# Side-chain replacements in a minibinder against a HigA antidote protein

The starting design was a helical minibinder of 85 residues, set against a bacterial addiction module antidote protein of the HigA family.

Target sequence: MTDQLPNIHPGEILFEDFIEPLGLTKNALANAIGVPATRIGEITRGARAITADTDIRLSRFLGTSEGYWLRLQNAYDLEQARRRGRYDGIRPRAA

Starting binder sequence: MSRAGVRMVALIAGMLFIPKPVFLARFRSLMRELKGASREDVEAVAREVERILREDPDVREVLREDPELGRYIRESFRELIEEAQ

Predicted structure:
Amino acid sequence: MTDQLPNIHPGEILFEDFIEPLGLTKNALANAIGVPATRIGEITRGARAITADTDIRLSRFLGTSEGYWLRLQNAYDLEQARRRGRYDGIRPRAA
Amino acid sequence: MSRAGVRMVALIAGMLFIPKPVFLARFRSLMRELKGASREDVEAVAREVERILREDPDVREVLREDPELGRYIRESFRELIEEAQ
Repeated sequence: MTDQLPNIHPGEILFEDFIEPLGLTKNALANAIGVPATRIGEITRGARAITADTDIRLSRFLGTSEGYWLRLQNAYDLEQARRRGRYDGIRPRAA
Repeated sequence: MSRAGVRMVALIAGMLFIPKPVFLARFRSLMRELKGASREDVEAVAREVERILREDPDVREVLREDPELGRYIRESFRELIEEAQ
């Protein structure tokens, strides 16, 4: 993705594509998966990463495969790094 | 590409990891959001989706076992583009 496209945090996908369409509240989701409601709030506004523990909990409740949320988090983290850092000076080991 | 478009592309790319009923519910919801998008945005999303359907190994695995799903996705985008005119 180019720097001009939005970088979508997995929390936005969680809220827009799961919580809201399923008629859940953030509190209801938090209770269902056994995490603090503040954690879900932070995730959905992009302030907190989804960890492996949270991925497993979300996957059990929402029916996604384990690792789905981690893959979305990895994609987000890589794009953030590309926007923040400079890597052009690193050369591949002799191809 | 709009945020809804990027979310659609992410949904398609992740279909191996989403049960079919959940995928279809999310796909239909995002298609409704895209009906309000510009023709340019819809066409950009459709191009990226088609690339993924042809090239992404995870997606190809799903569609090998469920070719009707692939046809449904392609037809849905064809209809969306036609309605944008």

All structures and outcomes here were computed rather than measured, and real binding may differ.

The binder's first helix supplied most of the interface. Its R3 and V6 lay against target P6 and I8, while R3 and R7 formed salt bridges with target E12 and D17, respectively. Binder F17 rested on target Y68 and R71 and shared a backbone hydrogen bond with S65. In the following loop, I18 met target Y68 and P19 met target G63. From the second helix, R26 reached target D17.

## A44E

The predicted effect of A44E was strongly unfavorable for binding. Binder A44, in the third helix, had no stable contact with the target, and the glutamate variant could not be placed reliably. The contacts do not explain this, though a new charge may have disturbed the binder's fold. The starting design remained the running best.

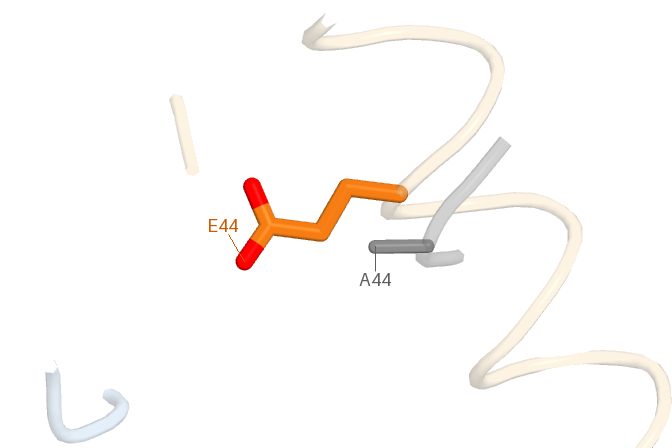
A44E is shown with no target residue near enough to draw; close-ups use gray for the old side chain, orange for the new and blue for the target. These views use one predicted model apiece and draw its polar contacts as dashes; only those that persist from model to model count as bonds in the text.

## L16A and F17D

For L16A with F17D, the model expected binding to rise sharply. At the end of the first helix, binder D17 kept the backbone bond to target S65 and the contact with Y68, adding another hydrogen bond to S65 and a salt bridge with R71. Binder A16 only grazed target S65. Elsewhere, binder R7 gained a salt bridge with target E16, and I18 reached target F18.

Pairing a carboxylate with arginine plausibly helped, although neither replacement was tested alone. Both were carried forward.

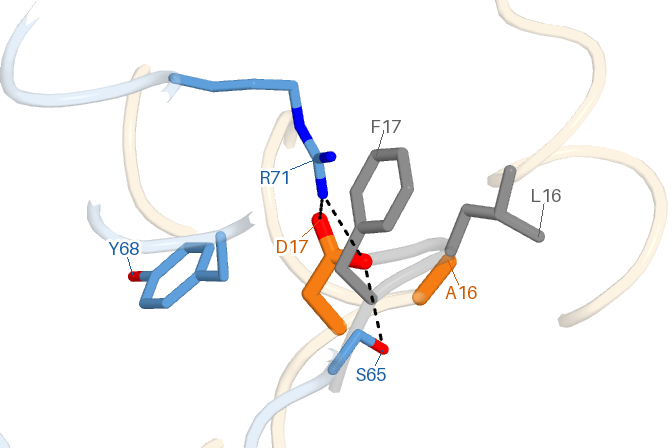
F17D and L16A are shown with target S65, Y68 and R71.

## G14F and V22I

In the modelled complex, the G14F and V22I variant bound about as favorably as the running best. Binder F14, in the first helix, lay against target Y68 and L72, where glycine had only brushed Y68. Binder I22, in the second helix, kept valine's contact with target F18 and added L22, while binder R3 lost target P6. The extra hydrophobic contact brought no clear benefit, and the pair was dropped.

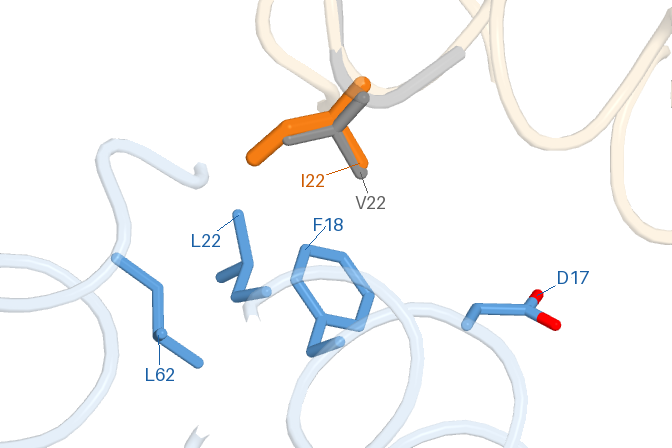
V22I is shown with target D17, F18, L22 and L62.

## G14F and V22F

The call for G14F with V22F was that predicted binding went far down. Binder F14 again met target Y68 and L72. Binder F22 spread across target D17, F18 and L22, while I18 lost target F18. Only position 22 differed from the previous variant, suggesting that an aromatic ring was too bulky there, at least alongside F14.

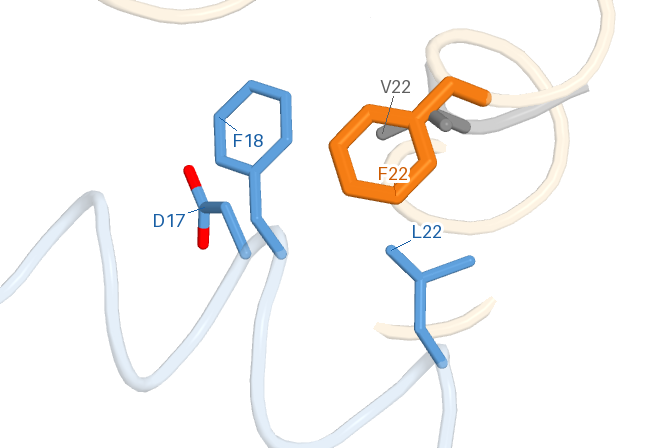
V22F is shown with target D17, F18 and L22.

## R7Y and D17Q

R7Y with D17Q had a strongly unfavorable computed effect, and no dependable binding arrangement emerged. Binder R7 had bridged to target E16 and D17, and binder D17 to target R71. Neutralizing both may have removed anchors at two separate points along the first helix.

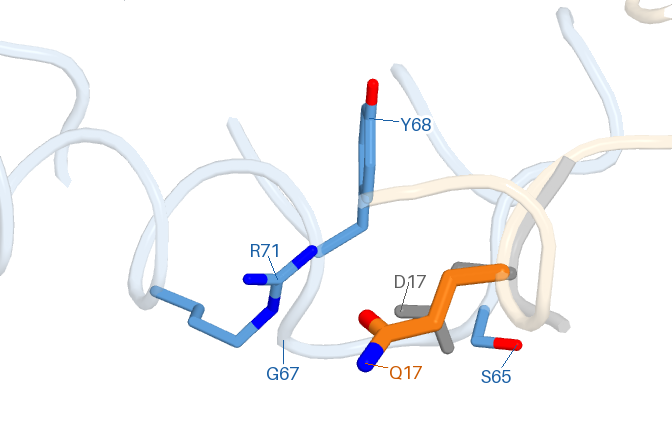
D17Q is shown with target S65, G67, Y68 and R71.

## R7H and A10L

For R7H with A10L, binding was expected to rise greatly. Binder H7 exchanged arginine's salt bridges for hydrogen bonds to target E12 and E16, while still touching I8. One helical turn along, L10 settled against target I8, where alanine had made no lasting contact. A compact polar ring and better cover for that hydrophobic residue may both have contributed. This pair joined the running best.

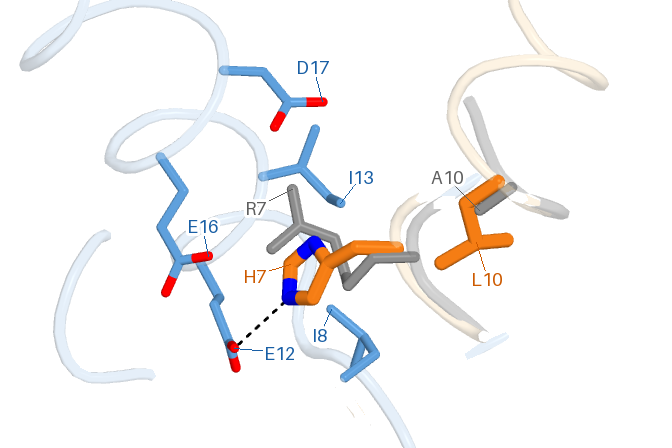
R7H and A10L are shown with target I8, E12, I13, E16 and D17.

## G14S and P19S

As modelled, the G14S and P19S variant bound far less favorably than the running best. Binder S14 made fuller contact with target Y68, but S19 lost proline's contact with target G63. Proline restricts the backbone, so serine may also have loosened the loop, though this pair could not separate the two replacements.

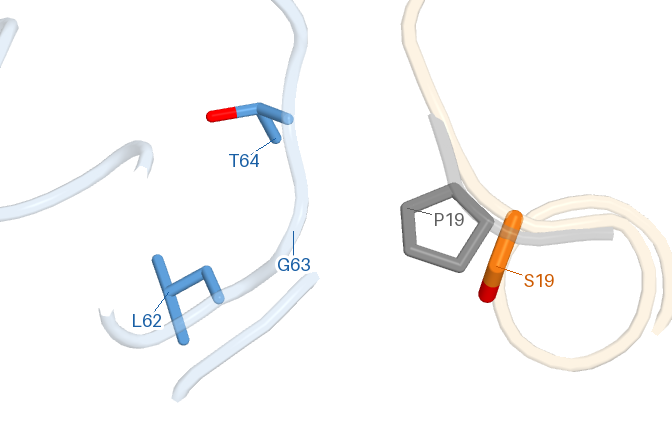
P19S is shown with target L62, T64 and G63.

## R3K and D17S

For R3K with D17S, the prediction was that binding went down. Binder K3 preserved arginine's contacts, including the salt bridge with target E12. Binder S17 kept the backbone bond to target S65 but lost its other contacts there, and offered target R71 a hydrogen bond in place of a salt bridge. The lost charge pair is a plausible cause, although lysine may have contributed.

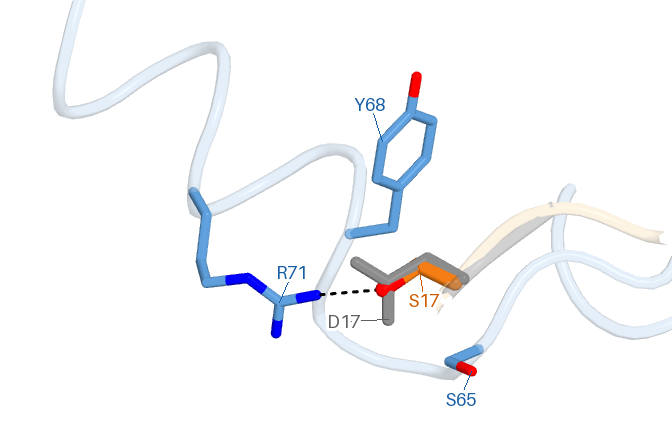
D17S is shown with target S65, Y68 and R71.

## R26K

The predicted effect of R26K was roughly neutral. In the running best, binder R26 formed salt bridges with target E16 and D17. Lysine kept both, giving up only the close fit against E16. The two positive side chains seemed interchangeable here, and arginine stayed.

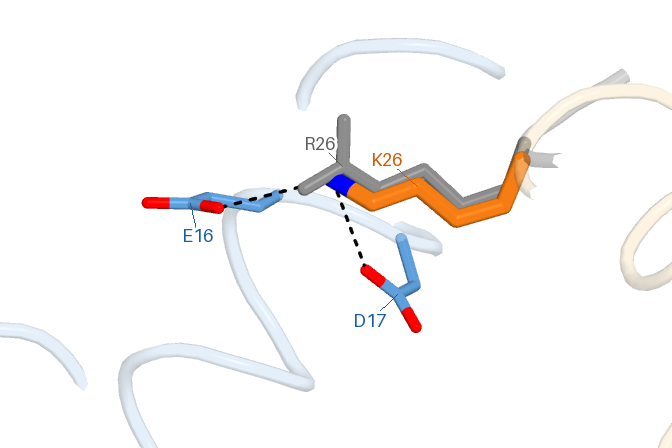
R26K is shown with target E16 and D17.

## L11M and D17S

For L11M with D17S, the model expected binding to fall. Binder M11, in the first helix, rested on target D17, which leucine had scarcely reached. Binder S17 again lacked the salt bridge with target R71. Two setbacks sharing D17S suggested that aspartate mattered, without isolating it.

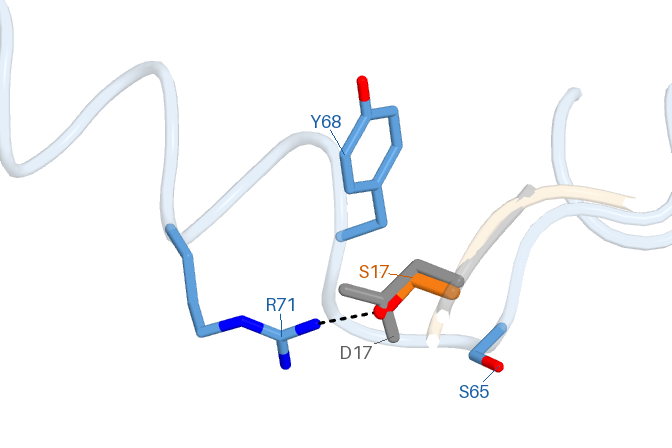
The D17S replacement appears beside target S65, Y68 and R71.

## P19T

In the computed complex, the P19T variant bound far less favorably than the running best. Binder P19 had sat against target G63, whereas threonine only skimmed L62 and G63. This single replacement agreed with the earlier serine variant: proline's ring probably supplied both a close fit and a useful loop shape.

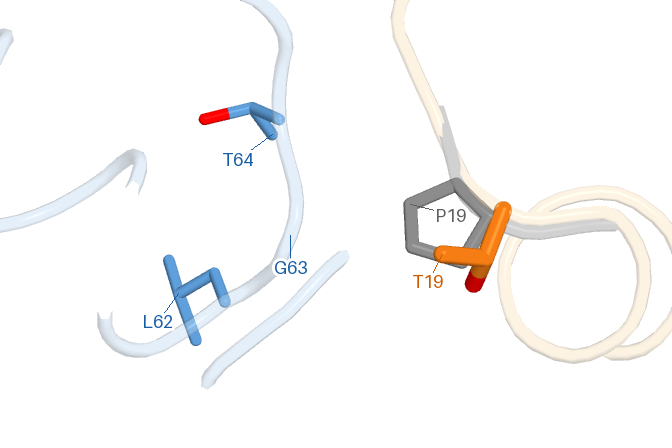
P19T is shown with target L62, G63 and T64.

## V6I and R26K

The call for V6I with R26K was a steep drop in predicted binding. Binder I6 touched target L5 and P6, as valine had, and K26 kept its salt bridges, but R3 lost target I8. Because R26K alone was neutral, V6I was the likelier cause. Its extra carbon may have crowded the fit against this target loop.

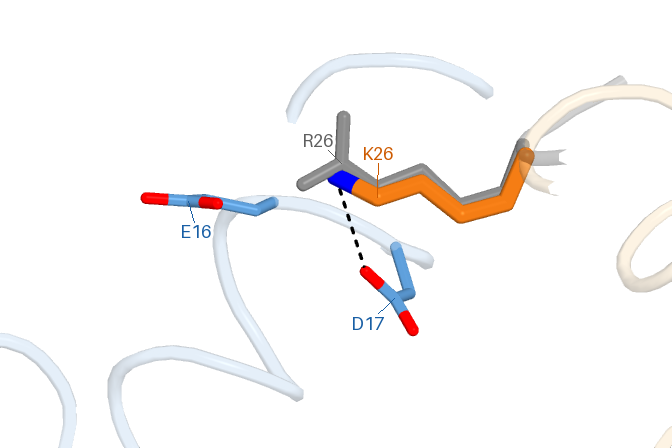
The R26K replacement appears beside target E16 and D17.

## R3K and V22D

R3K with V22D had an unfavorable computed effect. Binder K3 again retained arginine's contacts, while D22 made only glancing contact with target F18, L22 and L62, where valine had rested on F18. A carboxylate probably suited this hydrophobic patch poorly, although a cost from lysine could not be excluded.

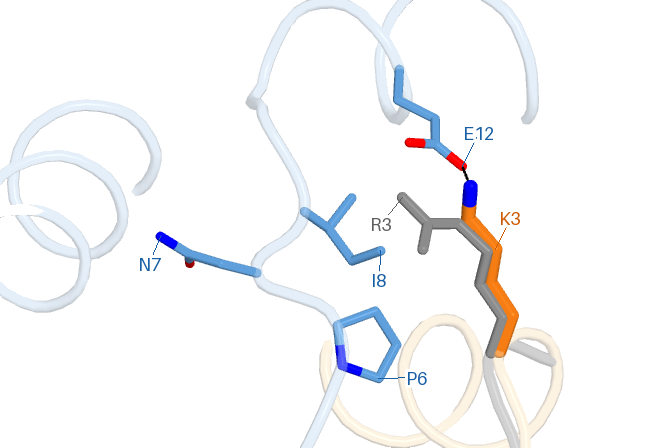
R3K is shown with target P6, N7, I8 and E12.

## R3N and V6F

For R3N with V6F, binding was expected to fall sharply. Short, neutral N3 on the binder lost the salt bridge with target E12 and hardly reached P6. Binder F6 added target I8 to valine's contacts. Lost charge, excess bulk or both could account for the result.

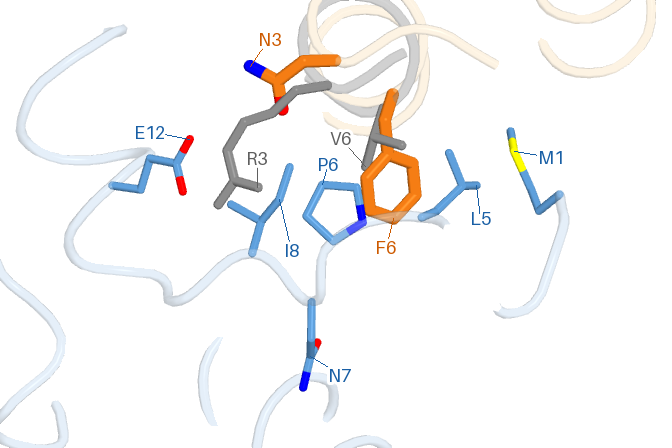
V6F and R3N are shown with target M1, L5, P6, N7, I8 and E12.

## R3I and A16E

As modelled, the R3I and A16E variant bound much less favorably than the running best. Binder I3 kept target P6 but lost I8 and the salt bridge with E12. Binder E16, like alanine, merely brushed target S65. The contacts point toward position 3, though the added negative charge was not tested separately.

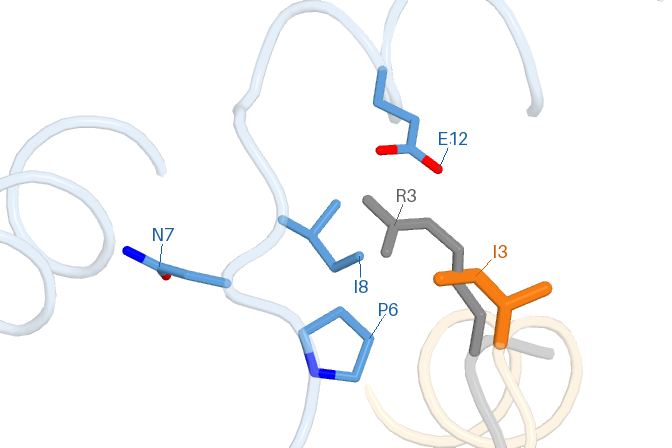
R3I is shown with target P6, N7, I8 and E12.

## R26A

For R26A, the prediction was that binding went up. Binder A26 gave up the salt bridges with target E16 and D17 but still touched D17. Meanwhile, binder V6 gained target I8 as R3 lost it, and H7 settled against target I13 and E16. Removing a long side chain, which lysine had not done, may have let the first helix seat better. R26A was carried forward.

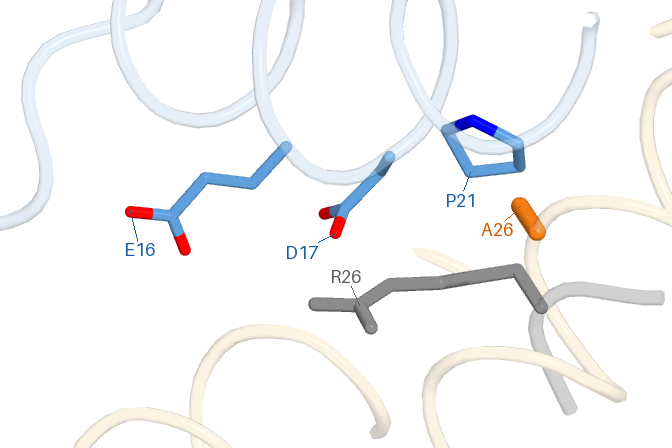
R26A is shown with target E16, D17 and P21.

## H7L and D17E

The predicted effect of H7L with D17E was unfavorable. In the running best, binder H7 hydrogen-bonded to target E12 and D17. Leucine could make neither bond and touched only target I13 and E16. Binder E17 kept all of aspartate's contacts, so the loss of histidine seemed the likelier cause, though glutamate's extra length may also have mattered.

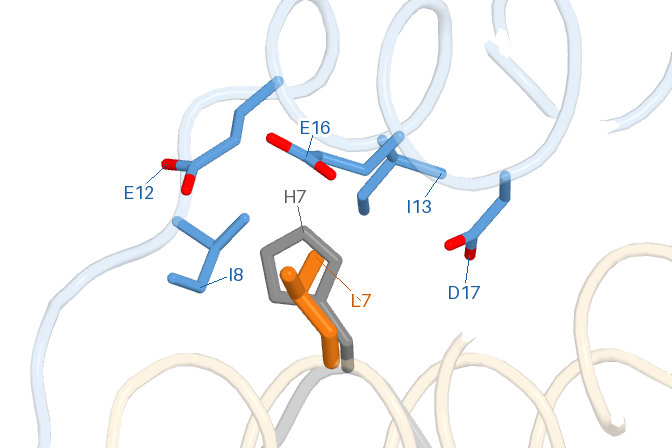
H7L is shown with target I8, E12, I13, E16 and D17.

## The resulting design

The overall best design carried R7H, A10L, L16A, F17D and R26A. It was predicted to bind far better than the start, with a confidently modelled interface.

Final binder sequence: MSRAGVHMVLLIAGMADIPKPVFLAAFRSLMRELKGASREDVEAVAREVERILREDPDVREVLREDPELGRYIRESFRELIEEAQ

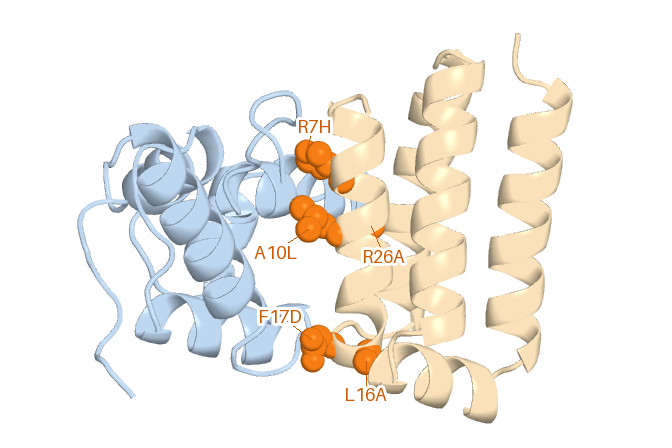
The whole final complex is shown with the target in pale blue, the binder in pale orange and the side chains that differ from the start as orange spheres.

## What this target wants from a binder

The predictions favored a first helix held by charge at both ends: arginine at binder position 3 for target E12, and aspartate at 17 for target S65 and R71. Between them, they favored histidine at 7 among the target's acidic residues, together with leucine at 10 over target I8. Most of these preferences came from paired replacements, so their individual weights remain uncertain.

Elsewhere, the predictions favored compact binder side chains: valine at 6, proline at 19 against target G63, valine or isoleucine at 22 by target F18 and L22, and alanine at 26, even at the price of salt bridges. They argued against extra bulk at 6, an aromatic or acidic residue at 22, neutral residues at 3 or 17, small polar substitutes for proline at 19, and glutamate at 44.